# An antibody Fv against L-ectoine synthase

Target, L-ectoine synthase: MIVRSLNEIVGTEREVQAETWSSRRLVLAKERVGFSLHDTVLYAGTETRMWYANHIEAVYCIEGEGELINDETGEKHRIEPGVMYLLDGHEHHTLRAHTDVRTVCVFNPPCTGREVHDENGVYPLLTEPAETPTGKPAVKPAEKEDA

Starting Fv, with heavy chain (HC) and light chain (LC) each numbered sequentially: VH: EVQLVQSGAEVKKPGASVKVSCKASGYTFTNGWLYWVRQAPGQGLEWIGEIFPGIRLTNFNEKFKSRATLTVDTSTSTAYLELSSLRSEDTAVYYCARQLSDDYWGQGTLVTVSS VL: DIQMTQSPSSLSASVGDRVTITCKASQNVDTFVAWFQQKPGKAPKGLIYSAKTLQSGVPSRFSGSGSGTDFTLTISSLQPEDFATYYCQQDYKAPYTFGQGTKVEIK

Predicted starting complex, target first:
Amino acid sequence: MIVRSLNEIVGTEREVQAETWSSRRLVLAKERVGFSLHDTVLYAGTETRMWYANHIEAVYCIEGEGELINDETGEKHRIEPGVMYLLDGHEHHTLRAHTDVRTVCVFNPPCTGREVHDENGVYPLLTEPAETPTGKPAVKPAEKEDA
Amino acid sequence: EVQLVQSGAEVKKPGASVKVSCKASGYTFTNGWLYWVRQAPGQGLEWIGEIFPGIRLTNFNEKFKSRATLTVDTSTSTAYLELSSLRSEDTAVYYCARQLSDDYWGQGTLVTVSS
Amino acid sequence: DIQMTQSPSSLSASVGDRVTITCKASQNVDTFVAWFQQKPGKAPKGLIYSAKTLQSGVPSRFSGSGSGTDFTLTISSLQPEDFATYYCQQDYKAPYTFGQGTKVEIK
Repeated sequence: MIVRSLNEIVGTEREVQAETWSSRRLVLAKERVGFSLHDTVLYAGTETRMWYANHIEAVYCIEGEGELINDETGEKHRIEPGVMYLLDGHEHHTLRAHTDVRTVCVFNPPCTGREVHDENGVYPLLTEPAETPTGKPAVKPAEKEDA
Repeated sequence: EVQLVQSGAEVKKPGASVKVSCKASGYTFTNGWLYWVRQAPGQGLEWIGEIFPGIRLTNFNEKFKSRATLTVDTSTSTAYLELSSLRSEDTAVYYCARQLSDDYWGQGTLVTVSS
Repeated sequence: DIQMTQSPSSLSASVGDRVTITCKASQNVDTFVAWFQQKPGKAPKGLIYSAKTLQSGVPSRFSGSGSGTDFTLTISSLQPEDFATYYCQQDYKAPYTFGQGTKVEIK
């Protein structure tokens, strides 16, 4: 049984800061439970473009107002507390935040917490060294396991 | 303060091409959709297309897709609309714009197509 | 493409009048409608987004309503600076089409 609070992870390696968002990673691939769980805030007045080619993501909005844009069609959906979206087709998407938008995100397969979006906005699929039950290598191949 | 500053007016002959620039400042150019709209004299507004500068992802109105090209130079935070095979019907003011909770428009660029 | 049909195409009004402009979408656009004001020789200026949310700095005499296919812009008491052309736009799905415009003129 793992119990973890946001106060325990703020300011640690489990908190990742970007220009338009911040994320607190409550569950990661190293916990070896088949998913990762993130508390993510997208900052008011921003557009965050993302594409998860190697993950299925479910996102549940708990605070704020925004819009989800399907980048391939331009089609938009309201984002507000109680709205969930599931990216089961690996859709290119933008989240436009009118206020700070706080979400709970679930990824399958799990994120390692070391992912960096490449120049195409893609999270590469990263693995743990040989000991990962999710079946991906340790940091042996290169300095960076995450790419 | 967000600003979009466009290039000056252009006069072109039918069949030529035009390239309109839009220099952005006051926000991170690579982190948001920028779109182009035109307005023929005495007419309404017509959406041309959009670009996400950081990854150069584009969407077009099908009406313009075969003749319009959207590009960016991220080192100068400048977007470009190029329209080829110009016709007299392409005479319009061309705007770049960015919309979130606030909206920002360039001042417009008049393109006149005449023989 | 989603068509936006705006009415009336023009109207004449006096300062202090209540003005109503309507916009009809050819299909359901939820609340993804914006309203713009344009004065001669100027770029459009956003007034309302998401059908009813005022842009920053827009006077409270402007209001928007509607969802689905039918949308309304209302100016509760017309002021001298409000004589302009008004456009609706659906921003539900690309291409993000505009209505034909409504010119509000001095009576």

All structures and binding outcomes here are computed predictions, not measurements.

## CDR-H2 and CDR-H1

Q: True or false: HC L57Y is predicted to bind less tightly than the reference, meaning the best design so far (here, the start).

A: False; it is predicted to bind more tightly. Leucine and tyrosine both lie against target D71, so the contacts leave the gain unexplained, though a broad ring may cover this surface better. The mutant becomes the reference.

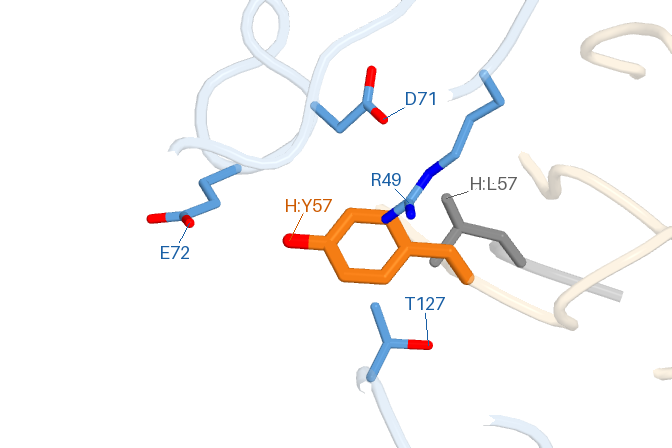
HC L57Y near target R49, D71 and E72, with the old side chain gray, the new one orange and target residues blue. Each close-up shows one of several predicted models, with close polar atoms joined by dashes; a bond that most other predictions lack is treated as absent in the text.

Q: Is the mutant with HC T30G, N31H and G32P predicted to bind more strongly, more weakly or about equally?

A: Much more weakly, so the reference stays. HC H31 touches target E19 and T20 but lacks asparagine's hydrogen bond to E19. HC position 30 has no lasting contact either way, and 32 only grazes target E47. Moving glycine and adding proline could distort the loop, but no single change can be blamed.

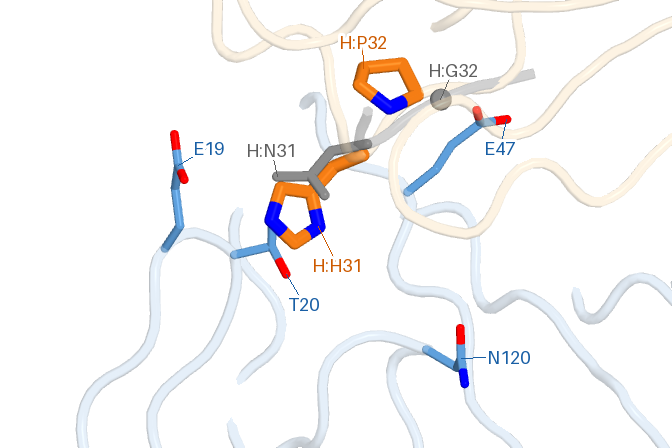
HC N31H and G32P near target E19, T20 and E47.

## The target's D71 to G74 turn

Q: Does LC A94H help or harm predicted binding?

A: It helps. Alanine offers only a backbone hydrogen bond to target T73. Histidine keeps it, settles against T73 and G74, and hydrogen-bonds to their backbone. A polar ring seems well suited to the exposed backbone of this turn. The change carries forward.

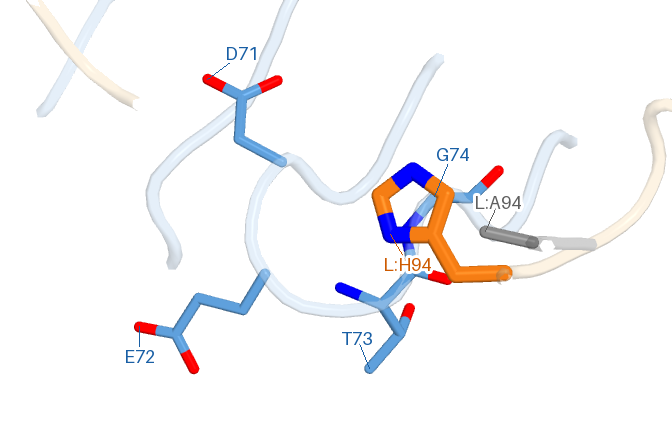
LC A94H beside target D71, E72, T73 and G74.

Q: Do HC N31H, HC Y57W and LC T31N together make a worse predicted binder than the reference?

A: No, a better one. HC Y57 in the reference touches target D71 and H92; tryptophan also reaches E72 and hydrogen-bonds to the D71 backbone, as its ring NH allows. HC H31 and LC N31 stay in contact with target E19 and R78, respectively, but give up hydrogen bonds to them. Tryptophan is a plausible source of the gain, though this mutant does not isolate it. All three changes carry forward.

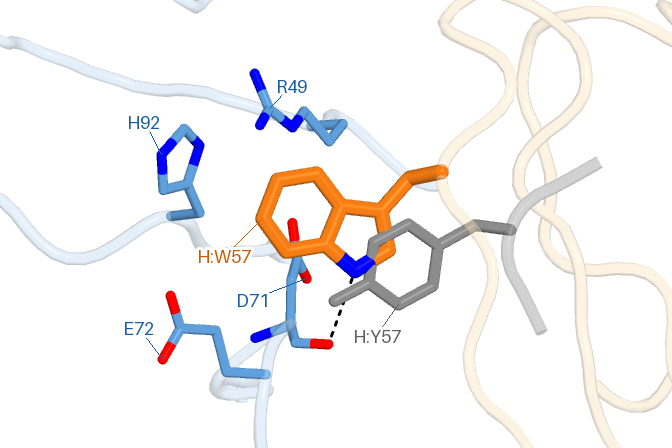
HC Y57W among target R49, D71, E72 and H92.

## Around target R49

Q: Could you say whether HC I55D improves predicted affinity?

A: No, it holds about steady. Isoleucine rests against target R49 and P124; aspartate leaves P124 and forms a salt bridge with R49. The binder repositions, with HC H31 gaining hydrogen bonds to target E19 and E47 and HC W33 reaching R49. Meanwhile, HC T28 loses its bond to E19 and HC R98 its salt bridge to E47. These trades may cancel, and the reference stays.

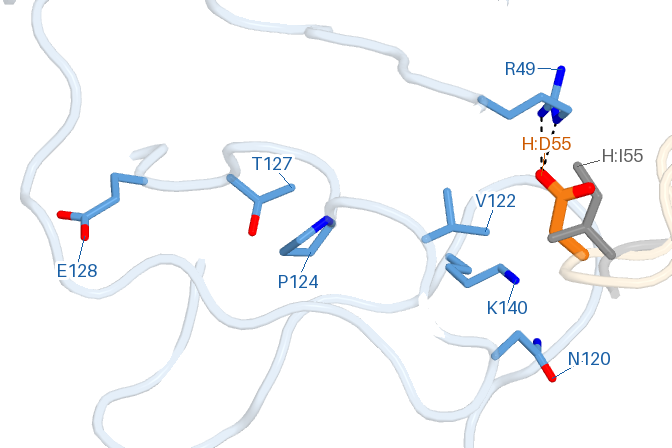
HC I55D with nearby target residues, including R49, N120 and P124.

Q: True or false: HC F52V is predicted to bind less tightly than the reference.

A: True, far less tightly. Valine still touches target R49, but a flat aromatic face probably suits arginine's charged group much better. The binder shifts, losing contacts from HC H31 to target T20, LC N31 to R78 and LC Y96 to K76, although LC D91 gains a salt bridge to K76. HC F52 stays.

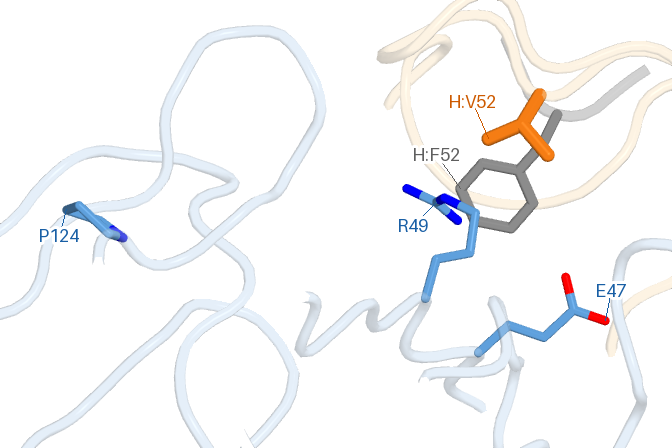
HC F52V near target E47, R49 and P124.

## Target E75 to R78, and H98

Q: Where does the mutant with HC S101L, LC F32L and LC D91V belong: predicted stronger, weaker or unchanged?

A: Weaker, by a wide margin. LC F32 spans target E67, K76, H77 and R78, whereas leucine reaches only K76. LC V91 keeps the backbone bond to K76 but removes a negative charge beside it. HC L101 touches target H98 without serine's hydrogen bond. The binder moves, and losses include the salt bridge from LC D30 to R78. Any of the changes could contribute, and none is kept.

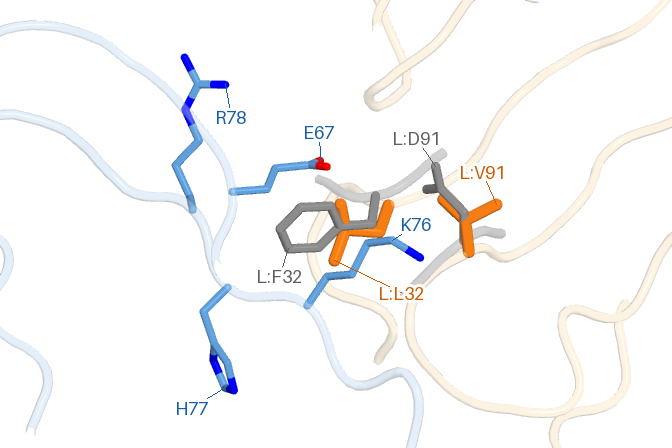
LC F32L and D91V against target E67, K76, H77 and R78.

Q: In the prediction, does LC Y92G help or harm binding?

A: It harms. Glycine preserves the backbone bond to target K76 but loses tyrosine's packing and hydrogen bond with E75, and may loosen the loop. LC Y96 also loses its bond to K76. New links from LC S50 to target E67 and LC D91 to K76 apparently fail to compensate. The reference stays.

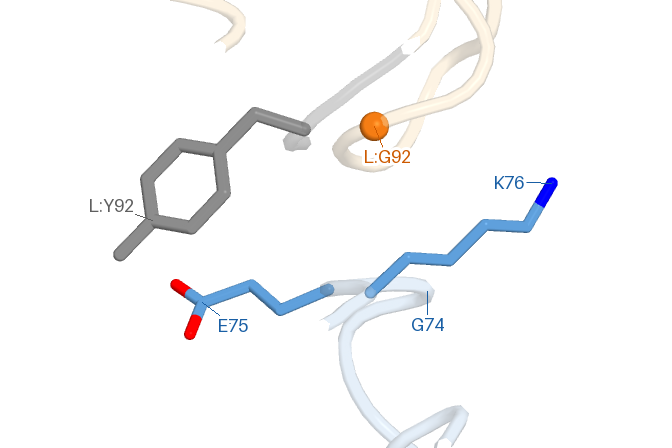
LC Y92G beside target G74, E75 and K76.

Q: Is predicted binding worse after LC Y49M?

A: No, it is about the same. This framework tyrosine leans on target H98, while methionine only brushes H98 and E67 as the binder shifts. The ring's contact therefore seems to contribute little. With no gain, the reference stays.

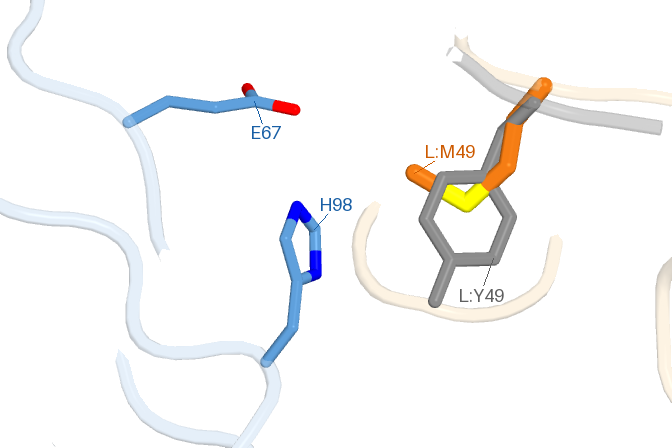
LC Y49M near target E67 and H98.

## CDR-L3 and the HC loops

Q: Do HC H31K, HC W33Y and LC Y92H together improve predicted affinity?

A: No, it drops. HC K31 adds a salt bridge to target E19. HC Y33 keeps the backbone bond to target E47, but replaces tryptophan's packing against D71 and bond to T94 with a hydrogen bond to D71. LC H92 still touches target E75 and trades its hydrogen bond there for one to the K76 backbone. Losing tryptophan may matter, but its effect is not isolated. None of the changes is kept.

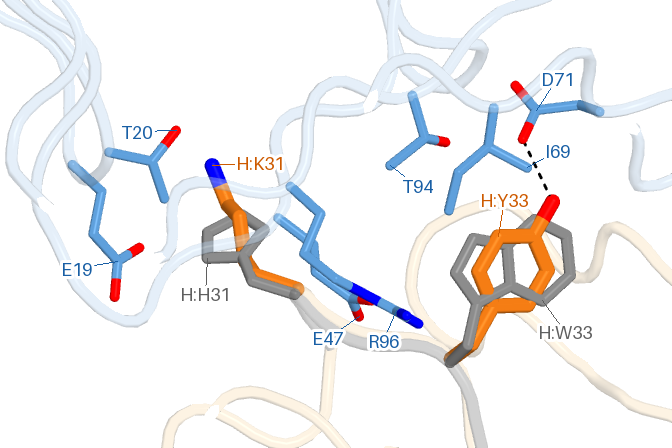
HC H31K and W33Y near target E19, T20, E47, D71 and T94.

Q: True or false: LC H94R binds less tightly than the reference in the prediction.

A: True, and the loss is large. Arginine still touches target G74 and reaches the D71 backbone, but abandons histidine's contacts with T73. HC W57 and N59 lose their own bonds to that D71 backbone, and HC Y35 loses its bond to target R96. The long side chain may be displacing its neighbours from a shared partner. LC H94 stays.

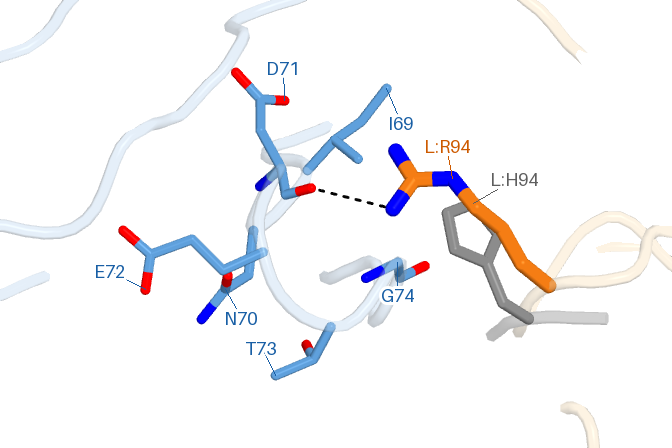
LC H94R beside the target stretch from I69 to G74.

Q: Is the mutant with HC H31N, HC W57L and LC H94I a stronger, weaker or equal binder by prediction?

A: A much weaker one. HC N31 regains its hydrogen bond to target E19, but HC L57 merely touches D71, giving up the backbone bond and the reach to E72 and H92. LC I94 keeps its backbone bond to target T73, yet its side chain cannot hydrogen-bond. HC R98 and Q99 also lose links to target E47 and R96. The result fits a preference for rings at HC 57 and LC 94, without apportioning blame. The reference stays.

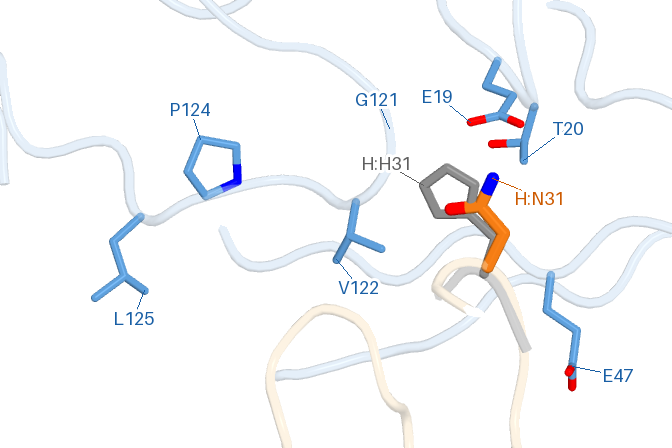
HC H31N with surrounding target residues, including E19, T20 and E47.

Q: Is LC Y92F expected to help or harm binding?

A: Neither, really. Phenylalanine loses the hydrogen bond to target E75 but still lies against it and keeps the backbone bond to K76. Read alongside glycine, this suggests that the ring matters more than the hydroxyl. The reference keeps tyrosine.

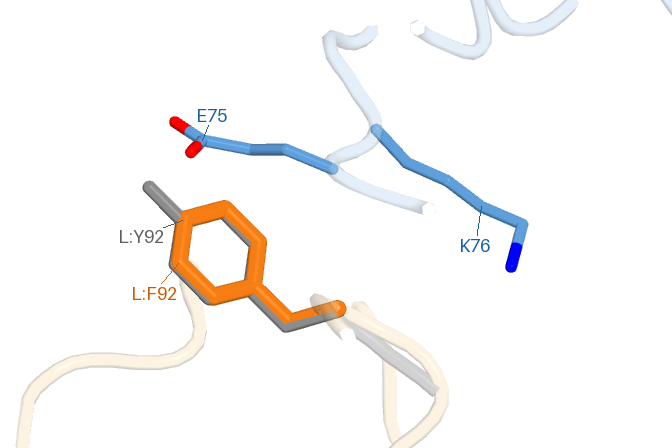
LC Y92F beside target E75 and K76.

## Around target E72 and R78

Q: Do HC T30I, R56Y and N59R together give a worse predicted binder?

A: Yes, it is worse. HC R59 exchanges asparagine's bond to the target D71 backbone for a salt bridge and backbone bond with E72. HC I30 makes no lasting contact, and HC Y56 only skims target A130. The binder shifts; HC H31 gains a bond to target E19, while HC Q99 loses one to R96. The cause cannot be pinned on one change, and none carries forward.

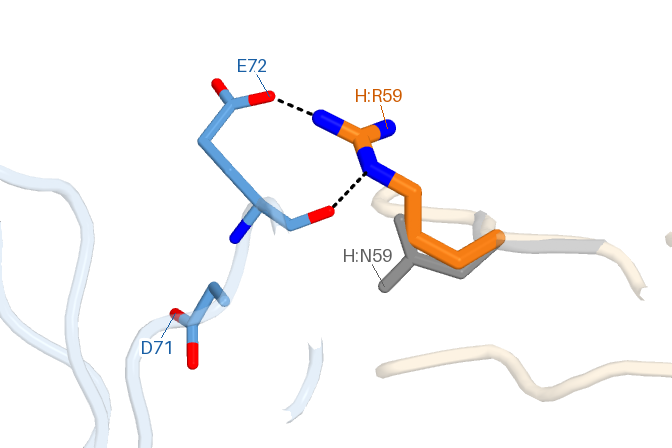
HC N59R near target D71 and E72, with the old binder superimposed on the new pose.

Q: Would LC N31E improve the computed affinity?

A: No, it stays about level. Asparagine touches target R78, and glutamate adds a salt bridge to it, but neighbouring LC D30 loses its own bridge to that arginine. LC S50 gains a bond to target E67. One acid probably just substitutes for another at R78, and the reference stays.

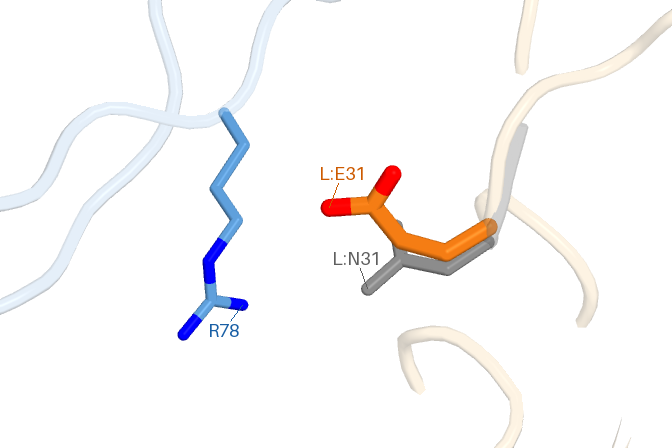
LC N31E beside target R78.

Q: True or false: HC N59F is predicted to bind less tightly than the reference.

A: True, much less tightly. Phenylalanine lies against target D71 and E72 but cannot replace asparagine's hydrogen bond to the D71 backbone, and HC W57 loses its bond there too. As the arginine mutant also suggests, this spot seems to suit a compact hydrogen-bond donor. HC N59 stays.

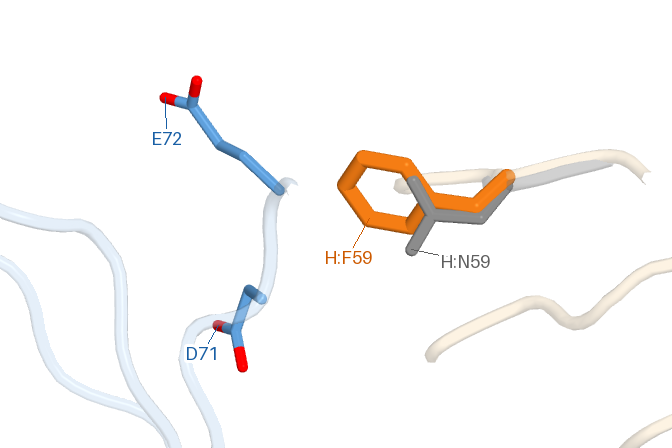
HC N59F beside target D71 and E72.

## The whole interface

The best design carries HC N31H, HC L57W, LC T31N and LC A94H, and is predicted to bind far better than the start, with a confidently modelled interface.

Final sequence: VH: EVQLVQSGAEVKKPGASVKVSCKASGYTFTHGWLYWVRQAPGQGLEWIGEIFPGIRWTNFNEKFKSRATLTVDTSTSTAYLELSSLRSEDTAVYYCARQLSDDYWGQGTLVTVSS VL: DIQMTQSPSSLSASVGDRVTITCKASQNVDNFVAWFQQKPGKAPKGLIYSAKTLQSGVPSRFSGSGSGTDFTLTISSLQPEDFATYYCQQDYKHPYTFGQGTKVEIK

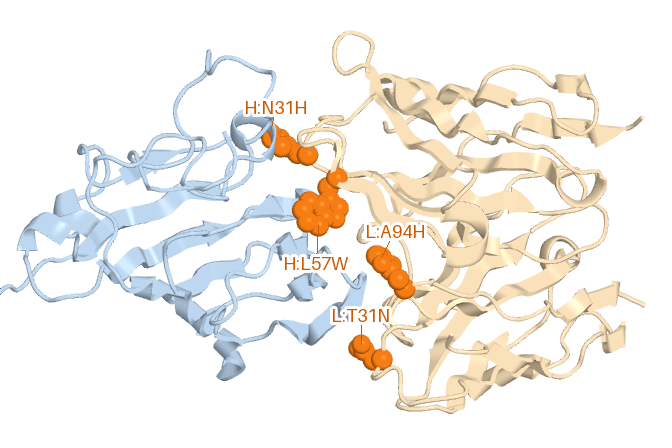
The final complex, with the target pale blue, the binder pale orange and side chains that differ from the start as orange spheres.

The predictions favor hydrogen bonds to the backbone of target D71 to G74, supplied by a large aromatic at HC 57, asparagine at HC 59 and histidine at LC 94. They also favor aromatic rings at HC 52, against target R49, and at LC 92, against E75, where tyrosine and phenylalanine serve about equally. HC W33, HC S101, LC F32 and LC D91 look worth keeping, though they are changed only in combinations.

HC 55, LC 31 and LC 49 tolerate the single changes tried, and new salt bridges to target R49 or R78 bring no predicted gain. The predictions argue against shrinking HC 52, stripping the side chain from LC 92, or crowding the D71 turn with arginine at LC 94 or phenylalanine at HC 59.